# Mutating a minibinder against an Alteromonadales HAD family phosphatase

The target, a HAD family phosphatase from Alteromonadales: MRMRRSMVDGNQAREEWLAKAERAEVIVFDLDGTLVDSDHANFLAYKDAVMFVLSTQIEIDFTPGTRITREVLEEIIPGITDKQIEEIALLKERSYHKYLSETKAIPRLIEIVARVQEKEVVLATNSRRCRAEMLLNHHGLIEKFTRKIYRDAESQRDKYVQLMAELPKGSMSMLVFENDEKAIESAIACGIGIDQIIDVRRITR

The starting binder, a 72-residue helical miniprotein: MTLYELLLEKSNEFDEEDQEIFKKLLEKLKNGDDTDELEEFLDGIDEETFDKFHDLFKEVKKEYNKEKKKEQ

Computed backbone of the complex, before any changes:
């Protein structure tokens, strides 16, 4: 018996996700890598911010598609200070709008958002509000969520800790769309069952 | 000539108000004193003006790096 693998497989995954969403009271979406592919935009913004802040001649070879973090900067720029990293983050944030056209909506996940609007739909992101709202506005998503949970740089609380504090319903009433292993581990640590988490990377591969 | 000095020279193409704002930005980056002050300063610059500064920096930095490599 031959298996159909192209458009039918994509439709089956979508219908399975929608069936799970039907049984949930709260649908939670991560932003970066789940609704919007922002990795290239982030790469460009970081690269330019590094050049903007550092007055020395530094040629940095960033691998395209790499998520640049504080730890990555410390590995590839010897002697970089915490103050310089903070300045780079500020300039990256201030210039991010210049790279919005380099971001790509992830169509399958955007369709799921559109199909679950009768539910409580929550955005839970580790991105700061300003950057997150730029992405949401650019992709026409700003009005699609009943609640948005952003990173608060001062508290540094995990987004799932903050989610559970704001939505104290049991984890069994929740479905979470995520792409990052550390974020999935965090959700599980907060009491969200593994069967309530959809790892979107396993479907889009 | 330092990168700082070259940036100031090239900023002469801006109007006088923007030249002053750009000079202050470069001084804050050079001194590196307080990131909260840098953030507040950046918040006070409109998007179009900041974009001009950012674009100039990218162009001058690229040319500066090329010239340094040729001097080897």

The site is a mostly helical surface of the target. It offers hydrophobic side chains at M51, F52, L90 and L91, with charged and polar residues around them, including D48, K83, R94, H97 and K98. The binder meets it mainly with helices 3 and 4 and the loop between them.

All structures and binding changes here are a computer model's predictions, and none has been measured. Each candidate is compared with the parent, meaning the best design up to that point.

## Candidate 1: Y64->F

With Y64->F, binding is expected to stay about the same. This helix 4 position makes no steady contact with the target as either tyrosine or phenylalanine, so the hydroxyl has no apparent job at the interface. The parent stays.

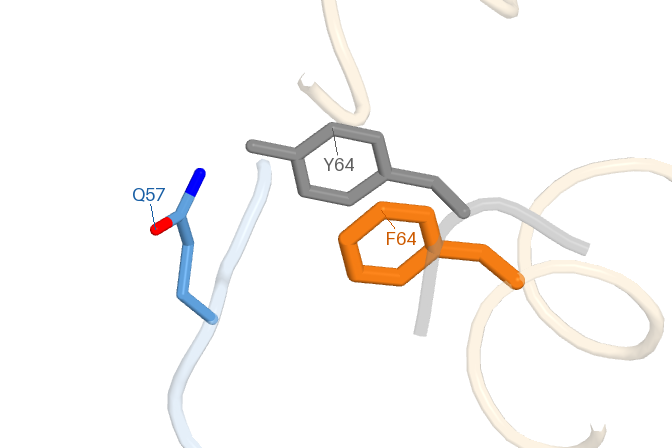
Y64->F near target Q57, with the old side chain in gray, the new one in orange and target residues in blue. Only one of the repeated predictions is pictured each time, with dashes for its possible hydrogen bonds; the description keeps to bonds found in a majority of the models.

## Candidate 2: F50->L

F50->L is expected to give a weaker binder. In the parent, this helix 4 ring rests against target L91, R94 and S95. The leucine variant cannot be placed on the target with confidence, so its contacts are unknown. A smaller, branched side chain probably cannot cover the same surface, and F50 is retained.

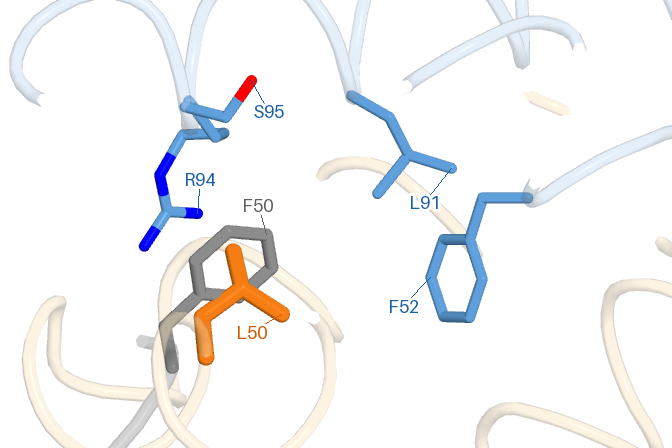
F50->L with target F52, L91, R94 and S95.

## Candidate 3: F53->L

The F53->L candidate is expected to be a stronger binder. Neither side chain at this helix 4 position holds a steady contact with the target, so direct contacts don't explain the gain. Elsewhere, binder L25 now meets target F52, and binder T35 meets target K83. The smaller residue may let the binder's helices settle differently. This becomes the parent.

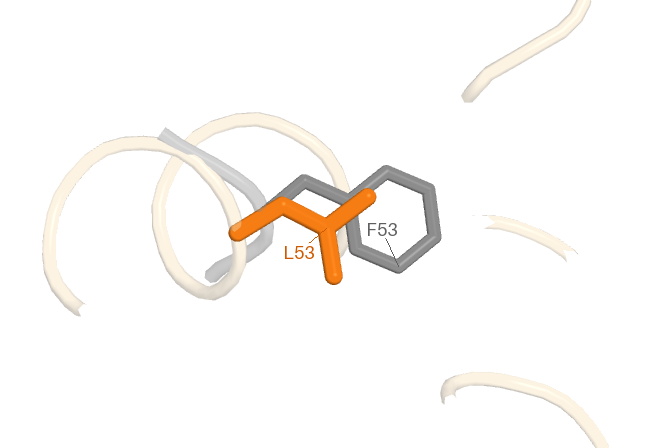
F53->L, with no target residue close enough to be drawn.

## Candidate 4: E39->A and I45->F

Together, E39->A and I45->F are expected to make a much weaker binder. In the parent, E39 on helix 3 lies against target L90, and loop residue I45 hydrogen-bonds through its backbone to target R94. The variant has no reliable pose. Alanine could leave L90 less covered, or the bulky ring could distort the loop, but the effects cannot be separated. Both mutations are dropped.

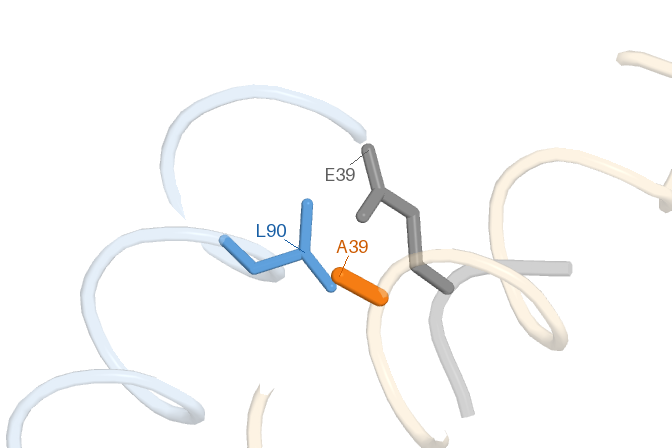
E39->A beside target L90.

## Candidate 5: F50->L

On the parent carrying L53, F50->L is expected to yield a far weaker binder. Once more, replacing the ring that covers target L91, R94 and S95 leaves no trustworthy pose. Being hydrophobic is apparently not enough at this position, so F50 stays.

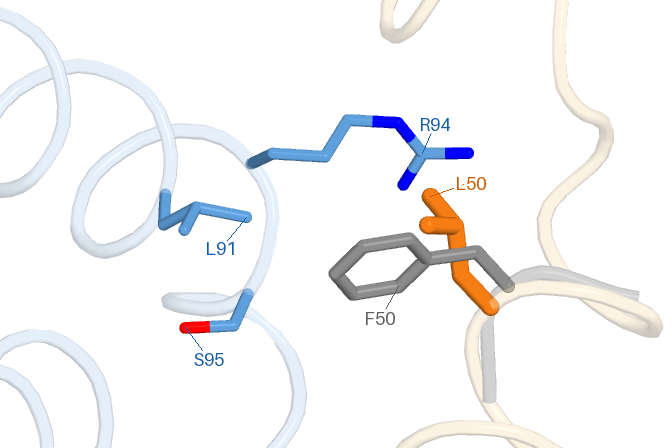
F50->L laid onto the parent's pose, with target L91, R94 and S95.

## Candidate 6: H54->M

A weaker binder is expected from H54->M. The helix 4 histidine touches target F52, S95 and K98, bridging two target helices. Methionine keeps F52 and reaches D48, but loses S95 and K98. New contacts elsewhere, including binder F22 with target F52, do not make up the difference. The polar ring seems better suited to this partly polar spot and is kept.

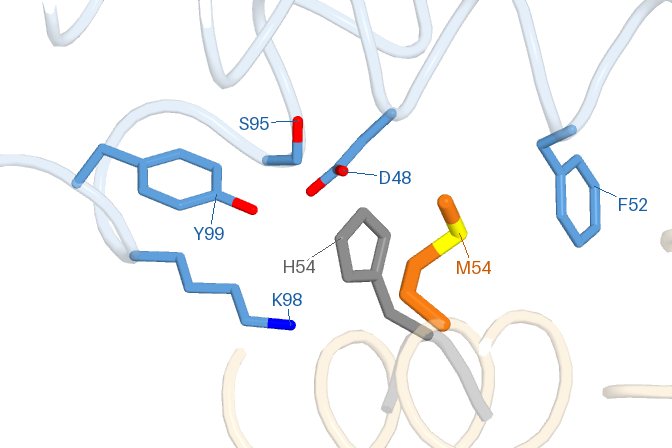
H54->M among target D48, F52, S95, K98 and Y99.

## Candidate 7: K61->F

K61->F is expected to make a stronger binder. In the parent, this helix 4 lysine packs only against target M51. Phenylalanine keeps that contact and extends to the target's loop residues S55 and T56. A broad, uncharged ring plausibly buries more of this edge than a flexible lysine does. F61 joins L53 in the new parent.

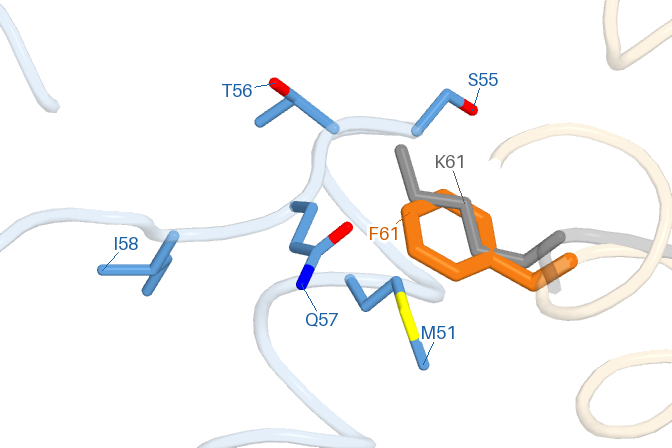
K61->F with target M51, S55, T56, Q57 and I58.

## Candidate 8: F50->L

With L53 and F61 in place, the F50->L candidate is expected to be a much weaker binder. The parent's phenylalanine still sits on target L91, R94 and S95, and the leucine version again has no dependable placement. The added packing at binder position 61 does not appear to substitute for this ring, which stays.

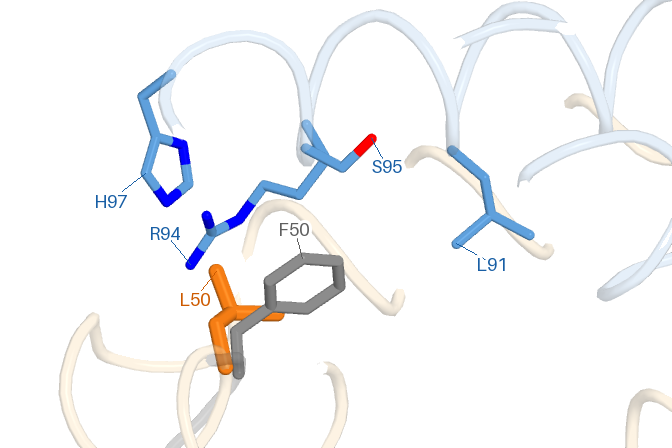
F50->L laid onto the parent's pose, with target L91, R94, S95 and H97.

## Candidate 9: L3->Q

L3->Q leaves expected binding essentially unchanged. Both side chains touch target S55 from helix 1, and binder D51 picks up packing with target K98. This peripheral position seems to accept either a greasy or a polar residue. The mutation is not carried forward.

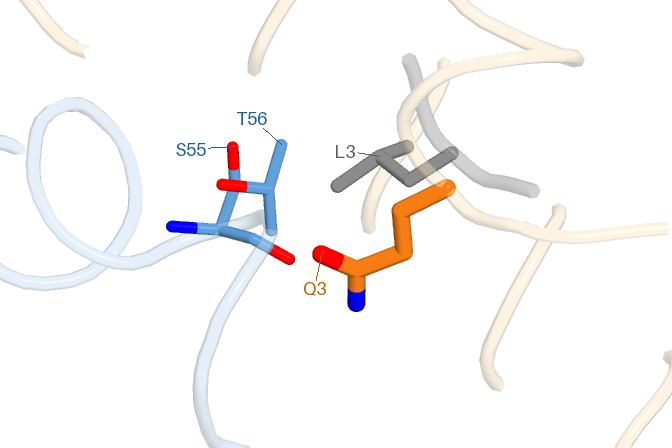
L3->Q near target S55 and T56.

## Candidate 10: E47->N and F57->H

The pair E47->N and F57->H is expected to produce a much stronger binder. Both sit on helix 4. Asparagine keeps the glutamate's packing on target H97, but its hydrogen bond goes to target R94 instead of H97. Histidine keeps the phenylalanine's contact with target F52 and gives up M51.

Elsewhere, binder E39 gains a salt bridge to target R128, the backbone of binder D46 bonds to target R94, and binder D51 packs against target H97. Binder L3 and L29 lose touch with target S55 and L91, respectively. A better polar network around R94 is a plausible explanation, though neither mutation can be credited alone. Both enter the parent.

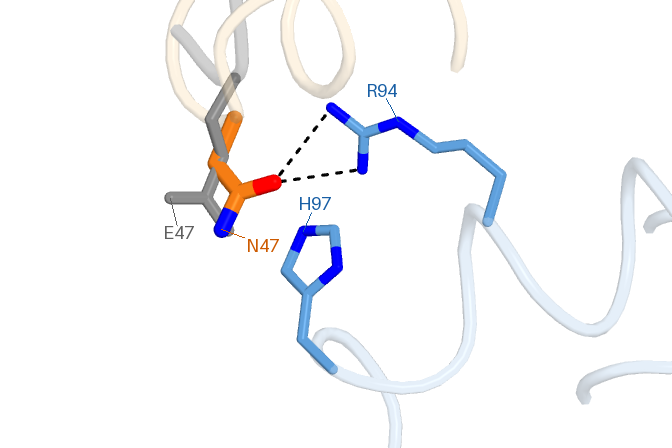
E47->N with target R94 and H97.

## Candidate 11: D34->E

No real change in binding is expected from D34->E. This loop residue only grazes target K83, with or without the extra methylene, so the longer acid gains no firm partner. Binder T35 adds a contact with target L90 to no clear benefit, and D34 stays.

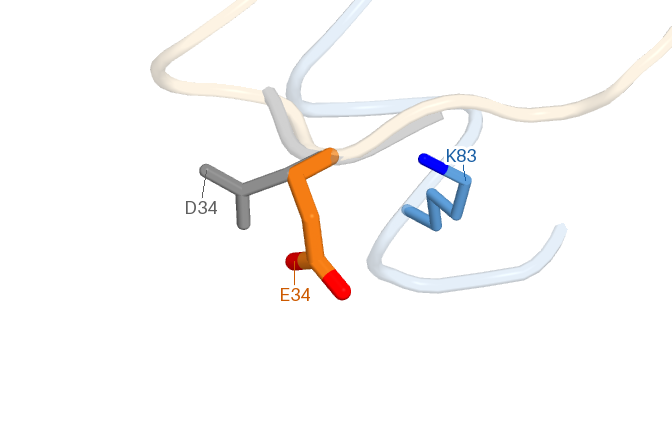
D34->E near target K83.

## Candidate 12: L29->H and I45->E

L29->H with I45->E is expected to be a far weaker binder. On helix 2, L29 packs against target F52, whereas histidine moves to target V53 and hydrogen-bonds to target S55. Position 45 keeps its backbone bond to target R94.

The backbone bonds from binder G32 and D33 to target K83 disappear, as does the contact of binder L38 with target L90. This suggests that the region around the loop after helix 2 shifts, although either mutation could be responsible. Neither is kept.

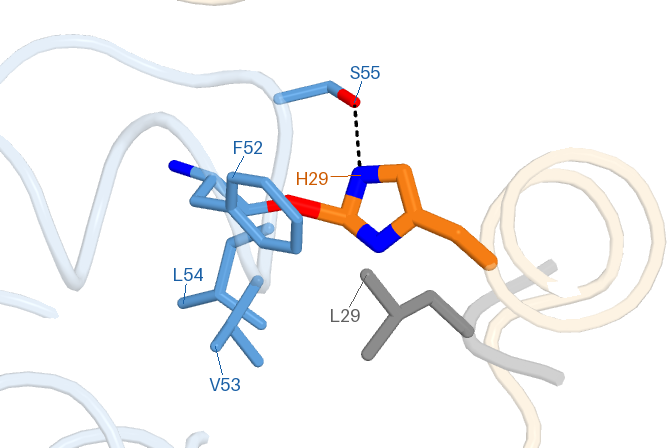
L29->H with target F52, V53, L54 and S55, with the old binder laid onto the new pose.

## Candidate 13: E39->I and D51->N

Combining E39->I and D51->N is expected to give a weaker binder. Isoleucine still touches target L90 but cannot form the glutamate's salt bridge to target R128. On helix 4, asparagine retains the hydrogen bond to target H97 and packing on K98, while losing the K98 salt bridge and H97 packing. Binder L42 also comes off target L90 and L91.

Removing acids that face basic residues is a likely cost, though each mutation's share is unknown. The parent stands.

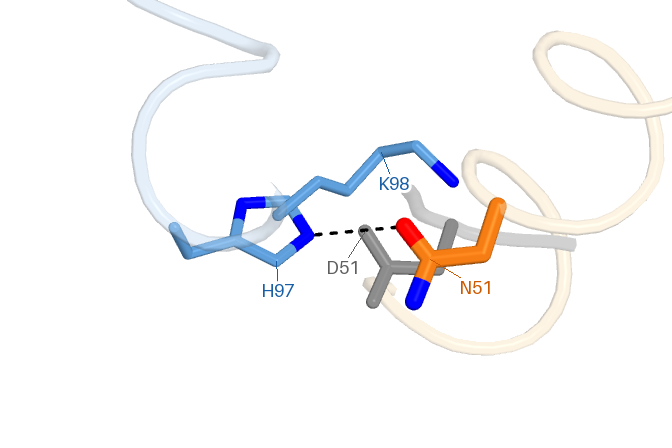
D51->N with target H97 and K98.

## Candidate 14: H54->M

On the present parent, H54->M is again expected to be a weaker binder. Histidine now touches target D48, F52, S95 and K98, while methionine holds only D48 and F52. Binder D51 also loses its packing and salt bridge with target K98. Binder F22 and L26 gain contact with target F52, but that seems a poor exchange for the K98 side, so H54 remains.

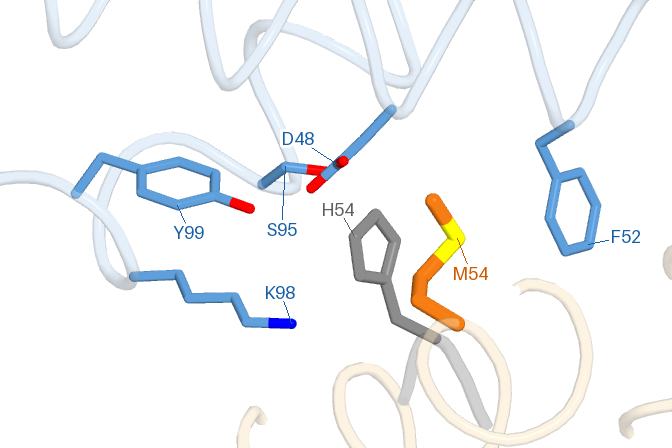
H54->M with target D48, F52, S95, K98 and Y99.

## Candidate 15: L25->I

The L25->I candidate is expected to bind about as well as the parent. Either isomer packs against target F52 from helix 2, so branching seems to matter little here. Binder L42 loses its packing on target L90 and L91 without an evident penalty. L25 is retained.

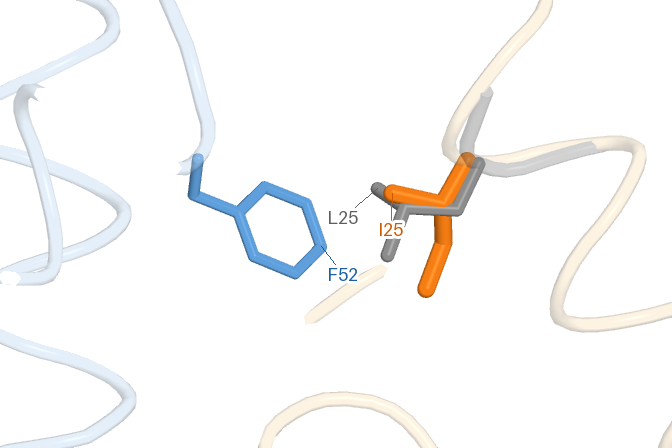
L25->I beside target F52.

## Candidate 16: L42->E

A much weaker binder is expected with L42->E. This helix 3 leucine nestles against target L90, L91 and R94, and its backbone hydrogen-bonds to R94. The glutamate variant has no confident placement. Even with an arginine nearby, burying a carboxylate against leucines is probably too costly, and the mutation is dropped.

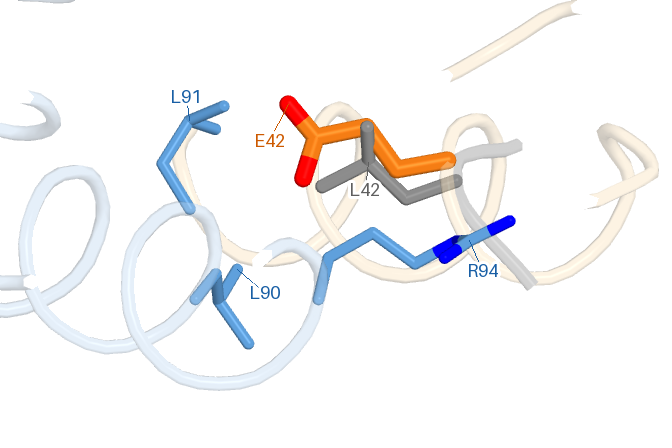
L42->E laid onto the parent's pose, with target L90, L91 and R94.

## Candidate 17: H54->Q

H54->Q is expected to result in a weaker binder. Like methionine, glutamine keeps target D48 and F52 but loses S95 and K98. The salt bridge from binder D51 to target K98 breaks, and binder K58 ends up near that same positive charge. Since both a polar and a nonpolar flexible chain fall short, the shape of the histidine ring may be what counts. H54 stays.

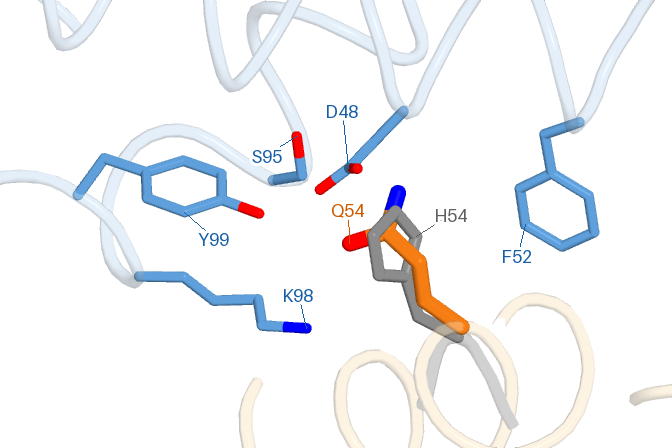
H54->Q with target D48, F52, S95, K98 and Y99.

## Candidate 18: L42->G and N65->V

With L42->G and N65->V, the candidate is expected to be a far weaker binder. Glycine preserves the backbone bond to target R94 but has no side chain to cover L90, L91 and R94, and it tends to destabilize helices. Position 65, on helix 4, only brushes target Q57 before and after. Binder D51 also loses packing on target H97. The missing leucine is the likelier cause, though it is not isolated here. Neither mutation is kept.

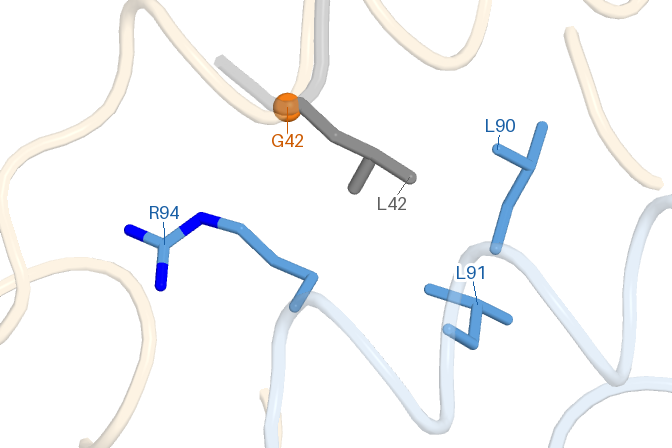
L42->G with target L90, L91 and R94.

## The final design

The best design is candidate 10, carrying E47->N, F53->L, F57->H and K61->F. It is expected to be a much stronger binder than the start, and its interface is predicted with confidence.

Its sequence: MTLYELLLEKSNEFDEEDQEIFKKLLEKLKNGDDTDELEEFLDGIDNETFDKLHDLHKEVFKEYNKEKKKEQ

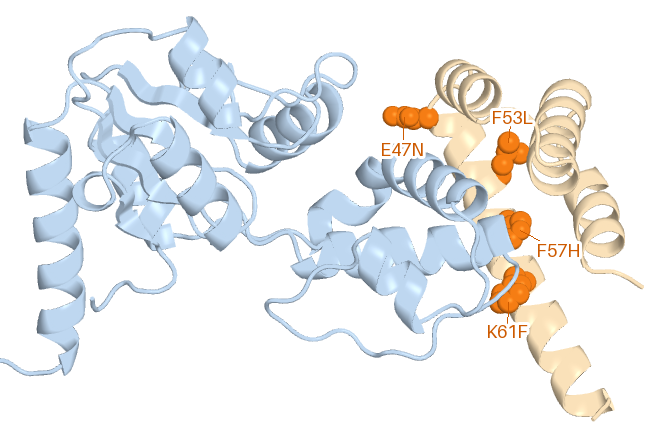
The final complex, with the target in pale blue, the binder in pale orange and the side chains that differ from the start as orange spheres.

## What this target wants from a binder

The predictions favor hydrophobic cover over target L90, L91 and the stem of R94, supplied by binder L42 and F50. Avoid leucine at binder position 50 and glutamate at 42, and probably glycine at 42 too.

Around target M51 and F52, they favor a ring at binder position 61 and histidine at 54, where methionine and glutamine both lose the reach to target S95 and K98. Binder L25 and L29 also cover target F52. Isoleucine is tolerated at 25, while histidine at 29 is suspect, having been tried only in a pair. Leucine is preferred to phenylalanine at binder position 53, apparently for indirect reasons.

The target's basic rim is matched by binder acids, with E39 facing R128, and D51 and D55 facing K98. Neutralizing E39 and D51 together is disfavored. Binder N47 and H57 are favored as a pair, and the best model keeps backbone hydrogen bonds from the binder's loops to target K83 and R94. The mutations tried at binder positions 3, 34 and 64 make little predicted difference.